Exploring substitutions in a minibinder against ribosomal protein eL30

The target is eL30, a protein of the large subunit of the eukaryotic ribosome. The binder is a 75-residue miniprotein that meets it with two helices. All structures and binding effects reported here come from computation, not measurement.

Target sequence: MVAVKKQKKALESTNARLELVMKSGKYCLGYKQTLKTLRQGKAKLVLIASNTPALRKSEIEYYAMLAKTEVQHYSGTNIELGTACGKYFRVCTLSITDPGDSDIIRSLETA

Starting binder sequence: GLSEEEKLAIFQERMDEVYRAKMEKIQKKAEGLSEEEISKLLQRVLSELARLLEEFRETGDFEKAMKRLEEFAAQ

Structure prediction before any mutation:
């Protein structure tokens, strides 16, 4: 069982890497755009907020499975994920099509 | 014959149909279910489809893969 302090540090690290994607990379925010990038094969990584409705989460996971796109289950809510993206609105799902300068994808491979 | 790419495309198209059918059944039942119950049903569908796809990718046995997918569809 992972300690709560370790989960908070991992979330903070993810948020920092996500901020760099927002500045230097390419991404789509929201459920519909995320599905679109998965179907197009453009998504490199998908993040899903912890409070995403089960039906939406399932559909994202299904298309990610087909596309062989990694899914990261973000431990924060859609409010926290939206804030991490630098937005004033909630974000339940997002796709990263180009990580830019961020090591968010590389960190998953080495973790 | 069919190429390996064509076989995978046919299998995935049938998977889409099965997934949507299972989703529709779960969605119709959702009014009487908690979010946790819905999540468990959906995870079972996804786990089985993932296993069937992985098995097909590993073995390359199209006929067996389609047969198993149809068996799941009928459940």
């Amino acid at each position: 069982m992972v300690a709560v302090k370790k989960q908070k540090k991992a979330l903070e690290s993810t948020n920092a890497r996500l901020e760099l994607v927002m500045k230097s990379g390419k991404y789509c925010l929201g459920y519909k755009q995320t599905l679109k990038t998965l179907r197009q094969g453009k998504a490199k990584l998908v993040l899903i907020a912890s409070n995403t409705p089960a039906l939406r989460k399932s559909e994202i996971e299904y298309y990610a499975m087909l596309a062989k796109t990694e899914v990261q289950h973000y431990s924060g809510t859609n409010i926290e994920l939206g804030t991490a993206c630098g937005k004033y609105f909630r974000v339940c799902t997002l796709s990263i099509t180009d990580p830019g300068d961020s090591d968010i994808i590389r960190s998953l491979e080495t973790a | 014959g069919l190429s390996e790419e064509e076989k995978l495309a046919i299998f995935q198209e049938r998977m889409d149909e099965v997934y949507r059918a299972k989703m529709e059944k779960i969605q119709k039942k959702a009014e009487g279910l908690s979010e946790e119950e819905i999540s468990k049903l959906l995870q079972r569908v996804l786990s089985e489809l993932a296993r069937l796809l992985e098995e097909f990718r590993e073995t390359g046995d199209f006929e067996k893969a389609m047969k198993r997918l149809e068996e799941f569809a009928a459940q």

The site on eL30 is mostly helical, running from A54 and L55 past S58, E59 and E61 to Y62, Y63, M65 and L66. Substitutions always refer to the binder. Each mutant is built on, and compared with, the best design so far, called the parent.

The first mutant is E35F, and the predicted verdict is a large loss. In the parent, E35 on the binder's second helix hydrogen bonds to the backbone of target A54. Phenylalanine cannot make that bond, which may be why the mutant has no reliable binding pose.

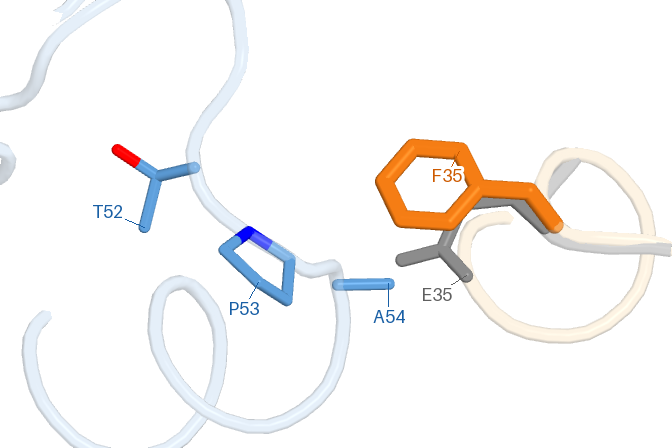
E35F overlaid on the parent's pose near target P53 and A54, with the old side chain in gray, the new one in orange and target residues in blue. These views use one predicted model apiece and draw its polar contacts as dashes; only those that persist from model to model count as bonds in the text.

The predicted affinity of E35Q/L46K comes out far behind the parent's, and its placement is uncertain. Glutamine removes the charge at position 35, while lysine adds one where L46, on the same helix, packs against target S58, E61 and Y62. Either could be responsible.

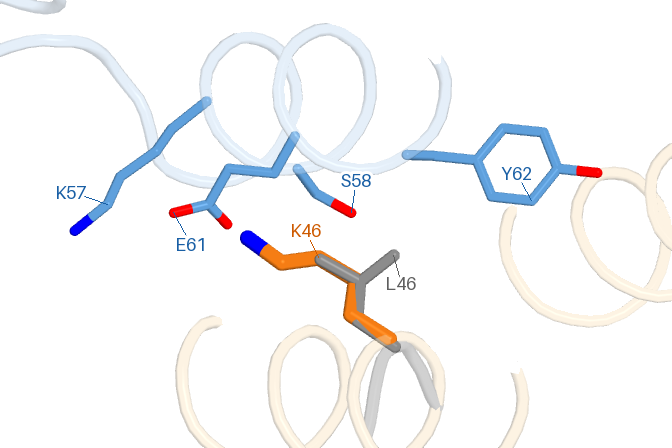
L46K overlaid on the parent's pose, with target S58, E61 and Y62.

Mutant M15W shows a large loss in computed affinity. M15, on the first helix, only grazes target Y62, M65 and L66, and the mutant yields no trustworthy pose. A light contact need not mean spare room: the rigid tryptophan ring may simply not fit.

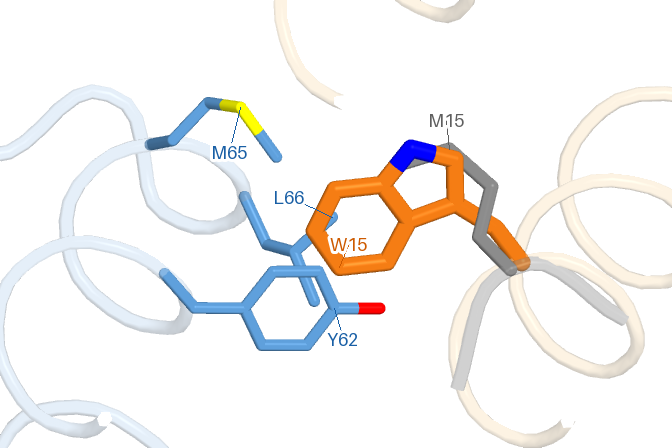
M15W overlaid on the parent's pose, with target Y62, M65 and L66.

For M23R, predicted affinity rises. The methionine, on the first helix, only packs against target L55. Arginine keeps that packing, hydrogen bonds to the L55 backbone and forms a salt bridge with target E59. Its long nonpolar stem and charged tip seem to suit a spot where a leucine adjoins an acid. Although binder Q43 loses its hydrogen bond to target E61, this mutant becomes the parent.

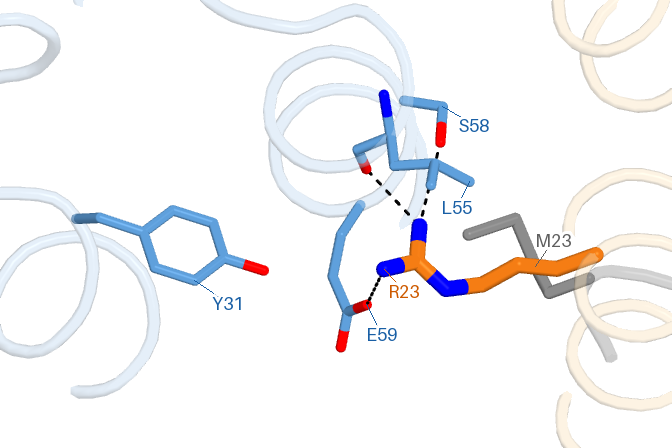
M23R with target L55, S58 and E59.

The pair R20K/L46A underperforms the new parent by a wide predicted margin. R20, on the first helix, makes a salt bridge with target E59 and a hydrogen bond to target Y63, whereas lysine only brushes Y63. Alanine gives up the leucine's packing on target S58, E61 and Y62, and binder D16 and L42 also lose contacts. The interface thins in several places, so neither substitution can take the blame alone.

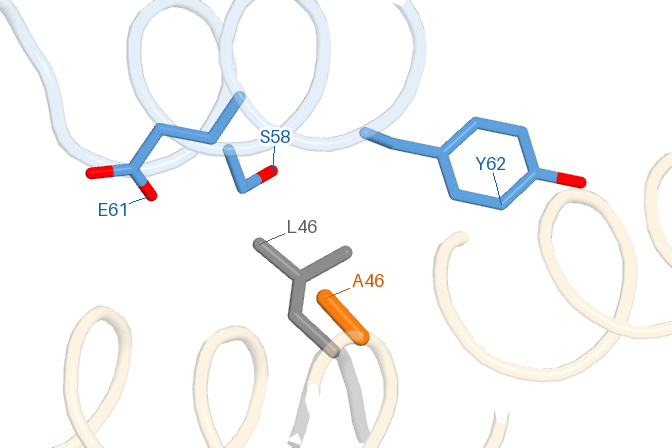
L46A with target S58, E61 and Y62.

Our model suggests that Y19L/R20L severely hinders recognition of the target. Binder Y19 packs on target Y62 and hydrogen bonds to target S58 and the E59 backbone. Two leucines can replace neither those bonds nor the polar contacts of R20, a plausible reason why no dependable pose emerges.

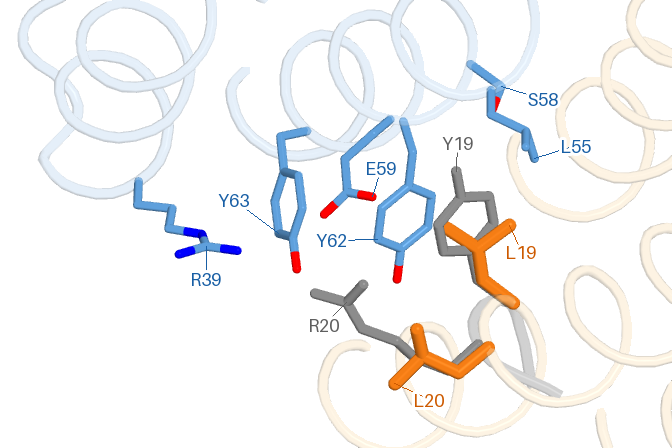
Y19L/R20L overlaid on the parent's pose, with target S58, E59, Y62 and Y63.

For D16T/R20H, the predicted verdict is a gain. Threonine, on the first helix, preserves the aspartate's hydrogen bonds and packing with target Y62 and adds packing on target Y63. Histidine keeps the hydrogen bond to Y63 and gives up the salt bridge to target E59, but it also removes a positive charge from beside target R39. Binder Q12 gains packing on target L66. Closer packing and less repulsion may both help, though their shares cannot be separated. Both substitutions join M23R in the parent.

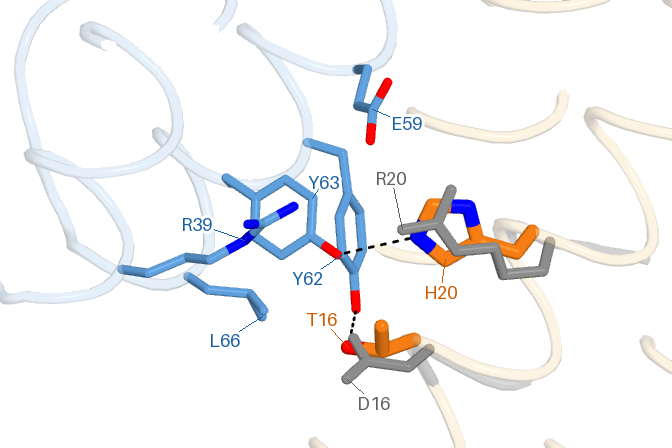
D16T/R20H with target R39, E59, Y62 and Y63.

Set against this parent, L49P comes out far behind in predicted affinity. L49 packs on target Y62 from the second helix, and the mutant cannot be placed with confidence. Proline lacks the backbone NH that a helix relies on, so it probably distorts the helix as well as removing the leucine's contact.

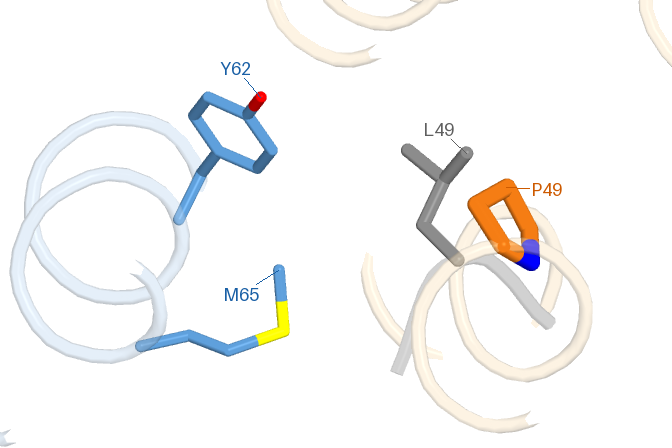
L49P overlaid on the parent's pose, with target Y62 and M65.

Mutant R23L gives a loss in computed affinity. Leucine still packs on target L55, but the backbone hydrogen bond and the salt bridge to target E59 disappear, as do the contacts of binder T16 and H20 with target Y63. With methionine and leucine both trailing arginine, the polar tip appears to be what sets it apart.

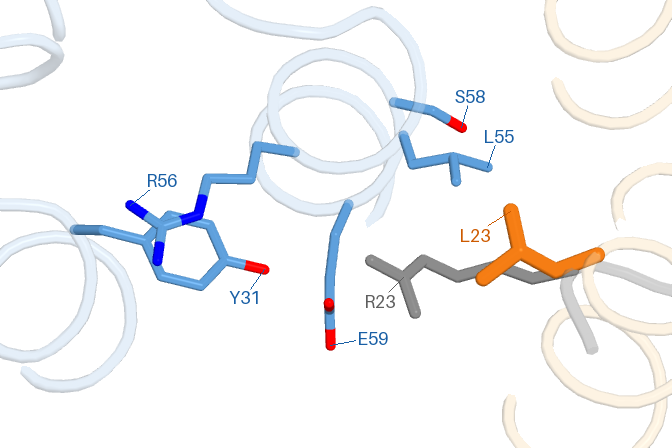
R23L with target L55, S58 and E59.

With E35D/R57N, predicted affinity stays about level. The shorter aspartate still hydrogen bonds to the backbone of target A54 and also packs against that residue. Asparagine, on the second helix, removes a positive charge near target K68 but makes no lasting contact. Relieving that repulsion brings no evident benefit in this pair, and the parent is kept.

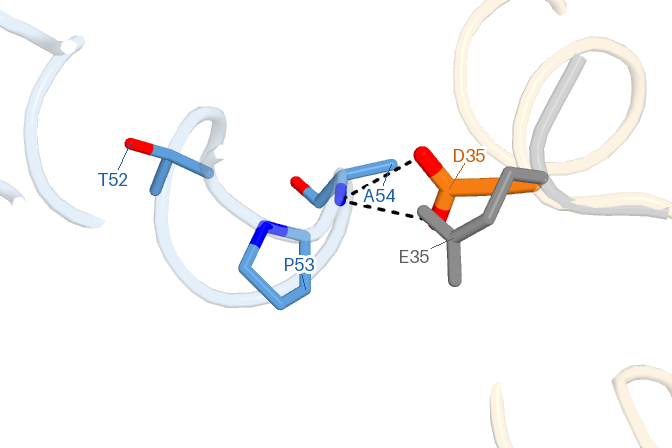
E35D from the E35D/R57N mutant, with target P53 and A54.

The combination Q27R/E35D roughly matches the parent in the predictions and is not carried forward. Arginine packs on target L55 from the first helix, as glutamine does, without finding a partner for its charge. Aspartate again holds the target A54 backbone. Either acid seems to serve here, perhaps because a carboxylate suits the exposed backbone NH groups at the start of a helix.

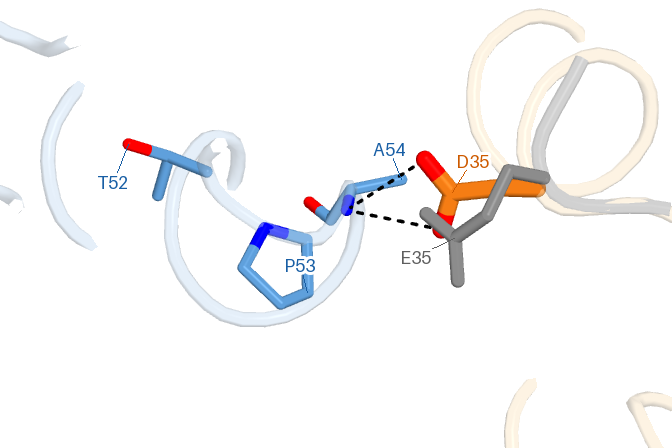
E35D from the Q27R/E35D mutant, with target P53 and A54.

The model suggests that Q12Y/L42D greatly weakens recognition. Q12, on the first helix, packs on target L66, which tyrosine hardly reaches. L42, on the second, covers target A54, L55 and S58, while aspartate contacts only S58, through a hydrogen bond and packing. Putting a charge against a nonpolar patch is probably costly despite a few new contacts elsewhere, though the tyrosine may contribute too.

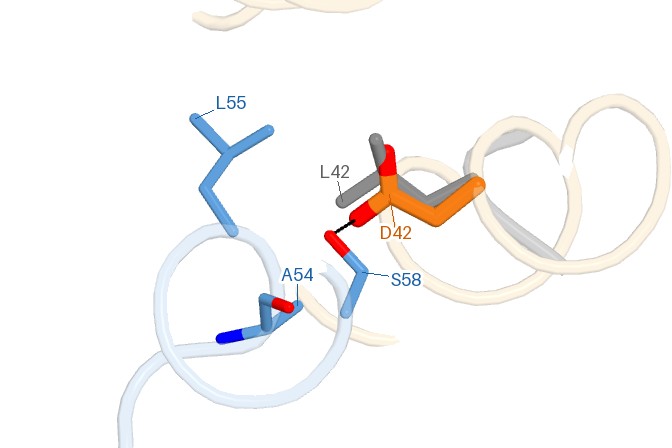
L42D with target A54, L55 and S58.

For H20Y, the predicted verdict is neutral. Histidine hydrogen bonds to target Y63, whereas tyrosine bonds to and packs on both Y63 and target E59. However, binder T16 loses its packing on Y63, and binder Y19 its bond to the target S58 backbone. These changes may cancel, so a residue's contacts are best read alongside its neighbors'. The parent keeps histidine.

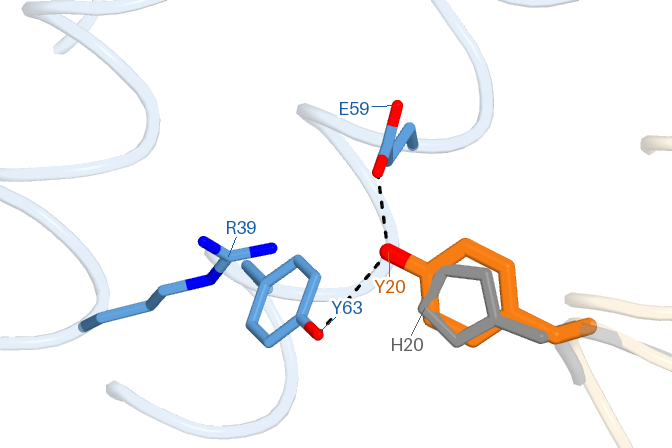
H20Y with target R39, E59 and Y63.

The modelled affinity of T16F falls well short of the parent's. Threonine's contacts with target Y62 give way to phenylalanine packing on target R39, Y63 and L66, and the whole binder shifts. New contacts appear, including a salt bridge from binder E13 to target R39, but binder Y19 loses its hydrogen bonds to target S58 and E59. The ring seems too large for the original arrangement.

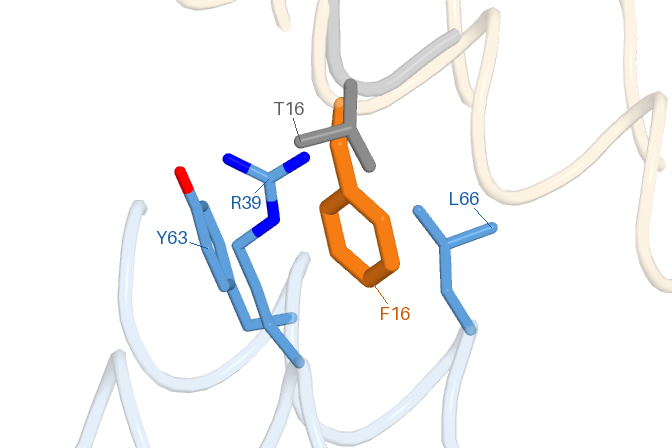
T16F with target R39, Y63 and L66, with the parent overlaid on the mutant's pose.

Mutant E35T/L46R brings a large loss in predicted affinity. Threonine scarcely reaches target A54 and drops the backbone hydrogen bond. Arginine looks productive, keeping the leucine's packing while adding a hydrogen bond to target S58 and a salt bridge to target E61, yet binder T16, L42 and L49 each lose packing. Either substitution could be at fault, and the new salt bridge does not rescue the pair.

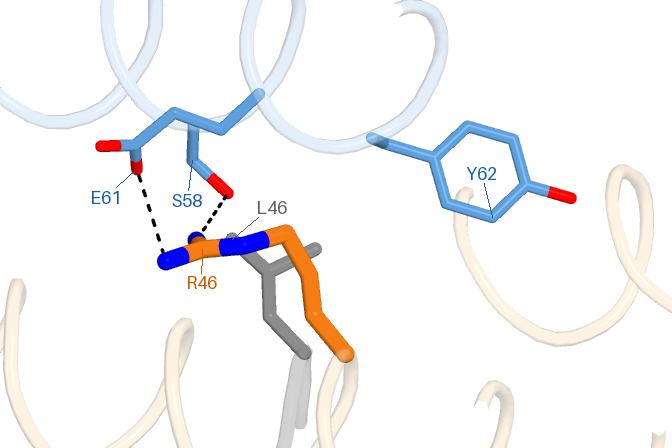
L46R with target S58, E61 and Y62.

For T16P, predicted affinity falls steeply, and no convincing pose is found. Proline has no hydroxyl to stand in for threonine's beside target Y62 and Y63, and it probably strains the first helix.

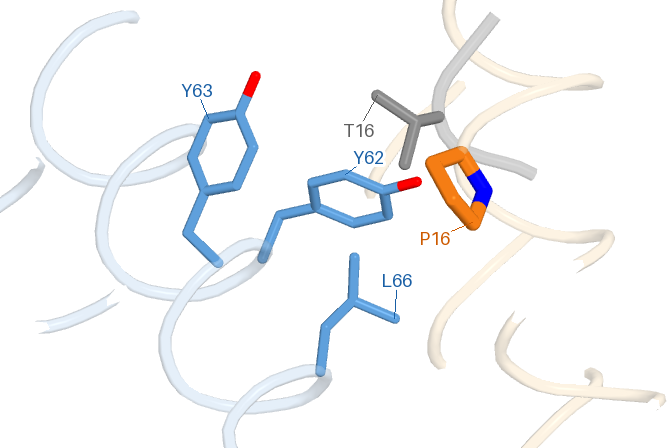
T16P with target Y62, Y63 and L66.

The pair Q12E/T16V is predicted to underperform the parent badly, and its pose is unresolved. Valine has nearly the shape of threonine but lacks the hydroxyl, which hints that hydrogen bonding to target Y62 matters. Glutamate, however, also places a charge beside target L66, so the cause remains open.

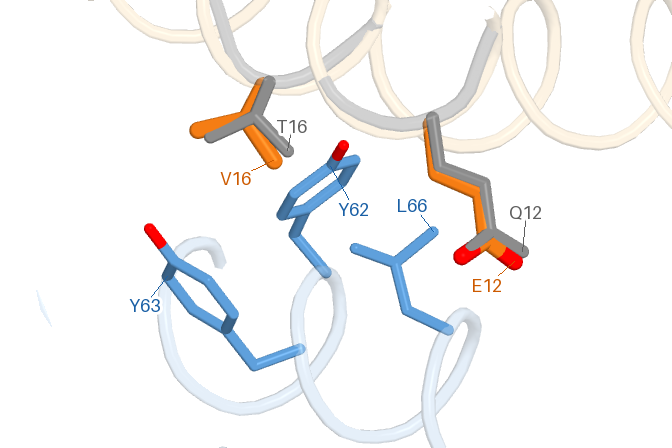
Q12E/T16V overlaid on the parent's pose, with target Y62, Y63 and L66.

Our model suggests that M15V/L49I has little effect on recognition. Valine packs on target Y62, which methionine only skims, and isoleucine retains the leucine's contact with that ring. Binder L46 and A50 gain packing on target M65, while binder T16 loses it on target Y63. Modest aliphatic side chains seem tolerated at both positions, but the parent stays.

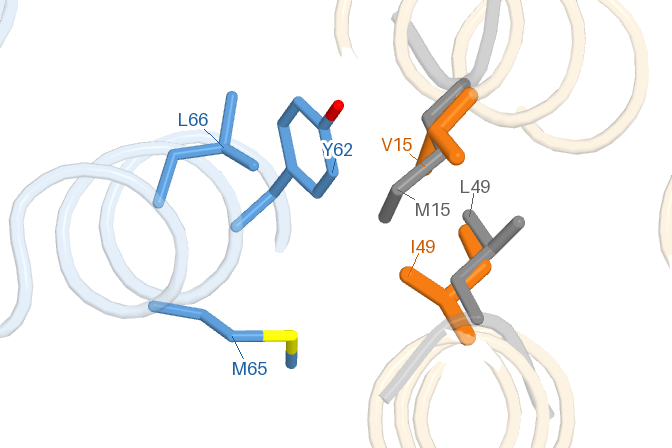
M15V/L49I with target Y62, M65 and L66.

The best design overall carries D16T/R20H/M23R. It is predicted to bind far better than the starting design, with a confidently modelled interface.

Final binder sequence: GLSEEEKLAIFQERMTEVYHAKREKIQKKAEGLSEEEISKLLQRVLSELARLLEEFRETGDFEKAMKRLEEFAAQ

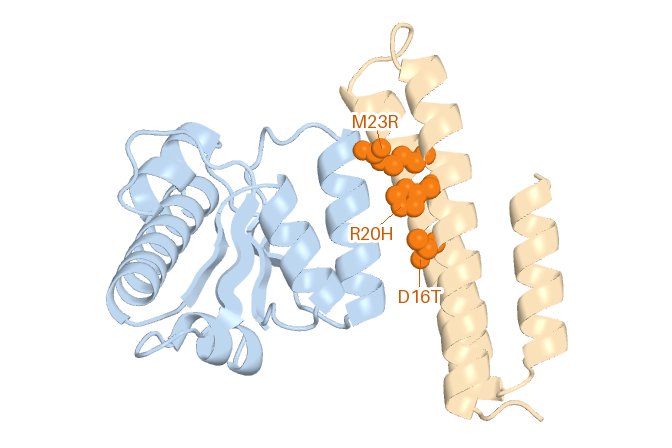
The final complex, with the target in pale blue, the binder in pale orange and the side chains that differ from the start as orange spheres.

The predictions favor a binder that surrounds target Y62 and anchors polar groups along the same target helix. On the binder's first helix, that means a small hydrogen-bonding residue such as threonine at 16, tyrosine at 19 to reach target S58 and E59, histidine or tyrosine at 20 for target Y63, and arginine at 23 to span target L55 and E59. On the second, it means an acid at 35 for the target A54 backbone, leucines at 42 and 46, and leucine or isoleucine at 49. The support for 19, 42 and 46 is less direct, since they change only alongside other positions. Positions 27 and 57 appear more forgiving.

The predictions argue against bulky rings at 15, 16 or 35, against proline within either contact helix, and, more tentatively, against charges in place of the leucines at 42 and 46. They favor new contacts that leave the existing packing and hydrogen bonds largely in place.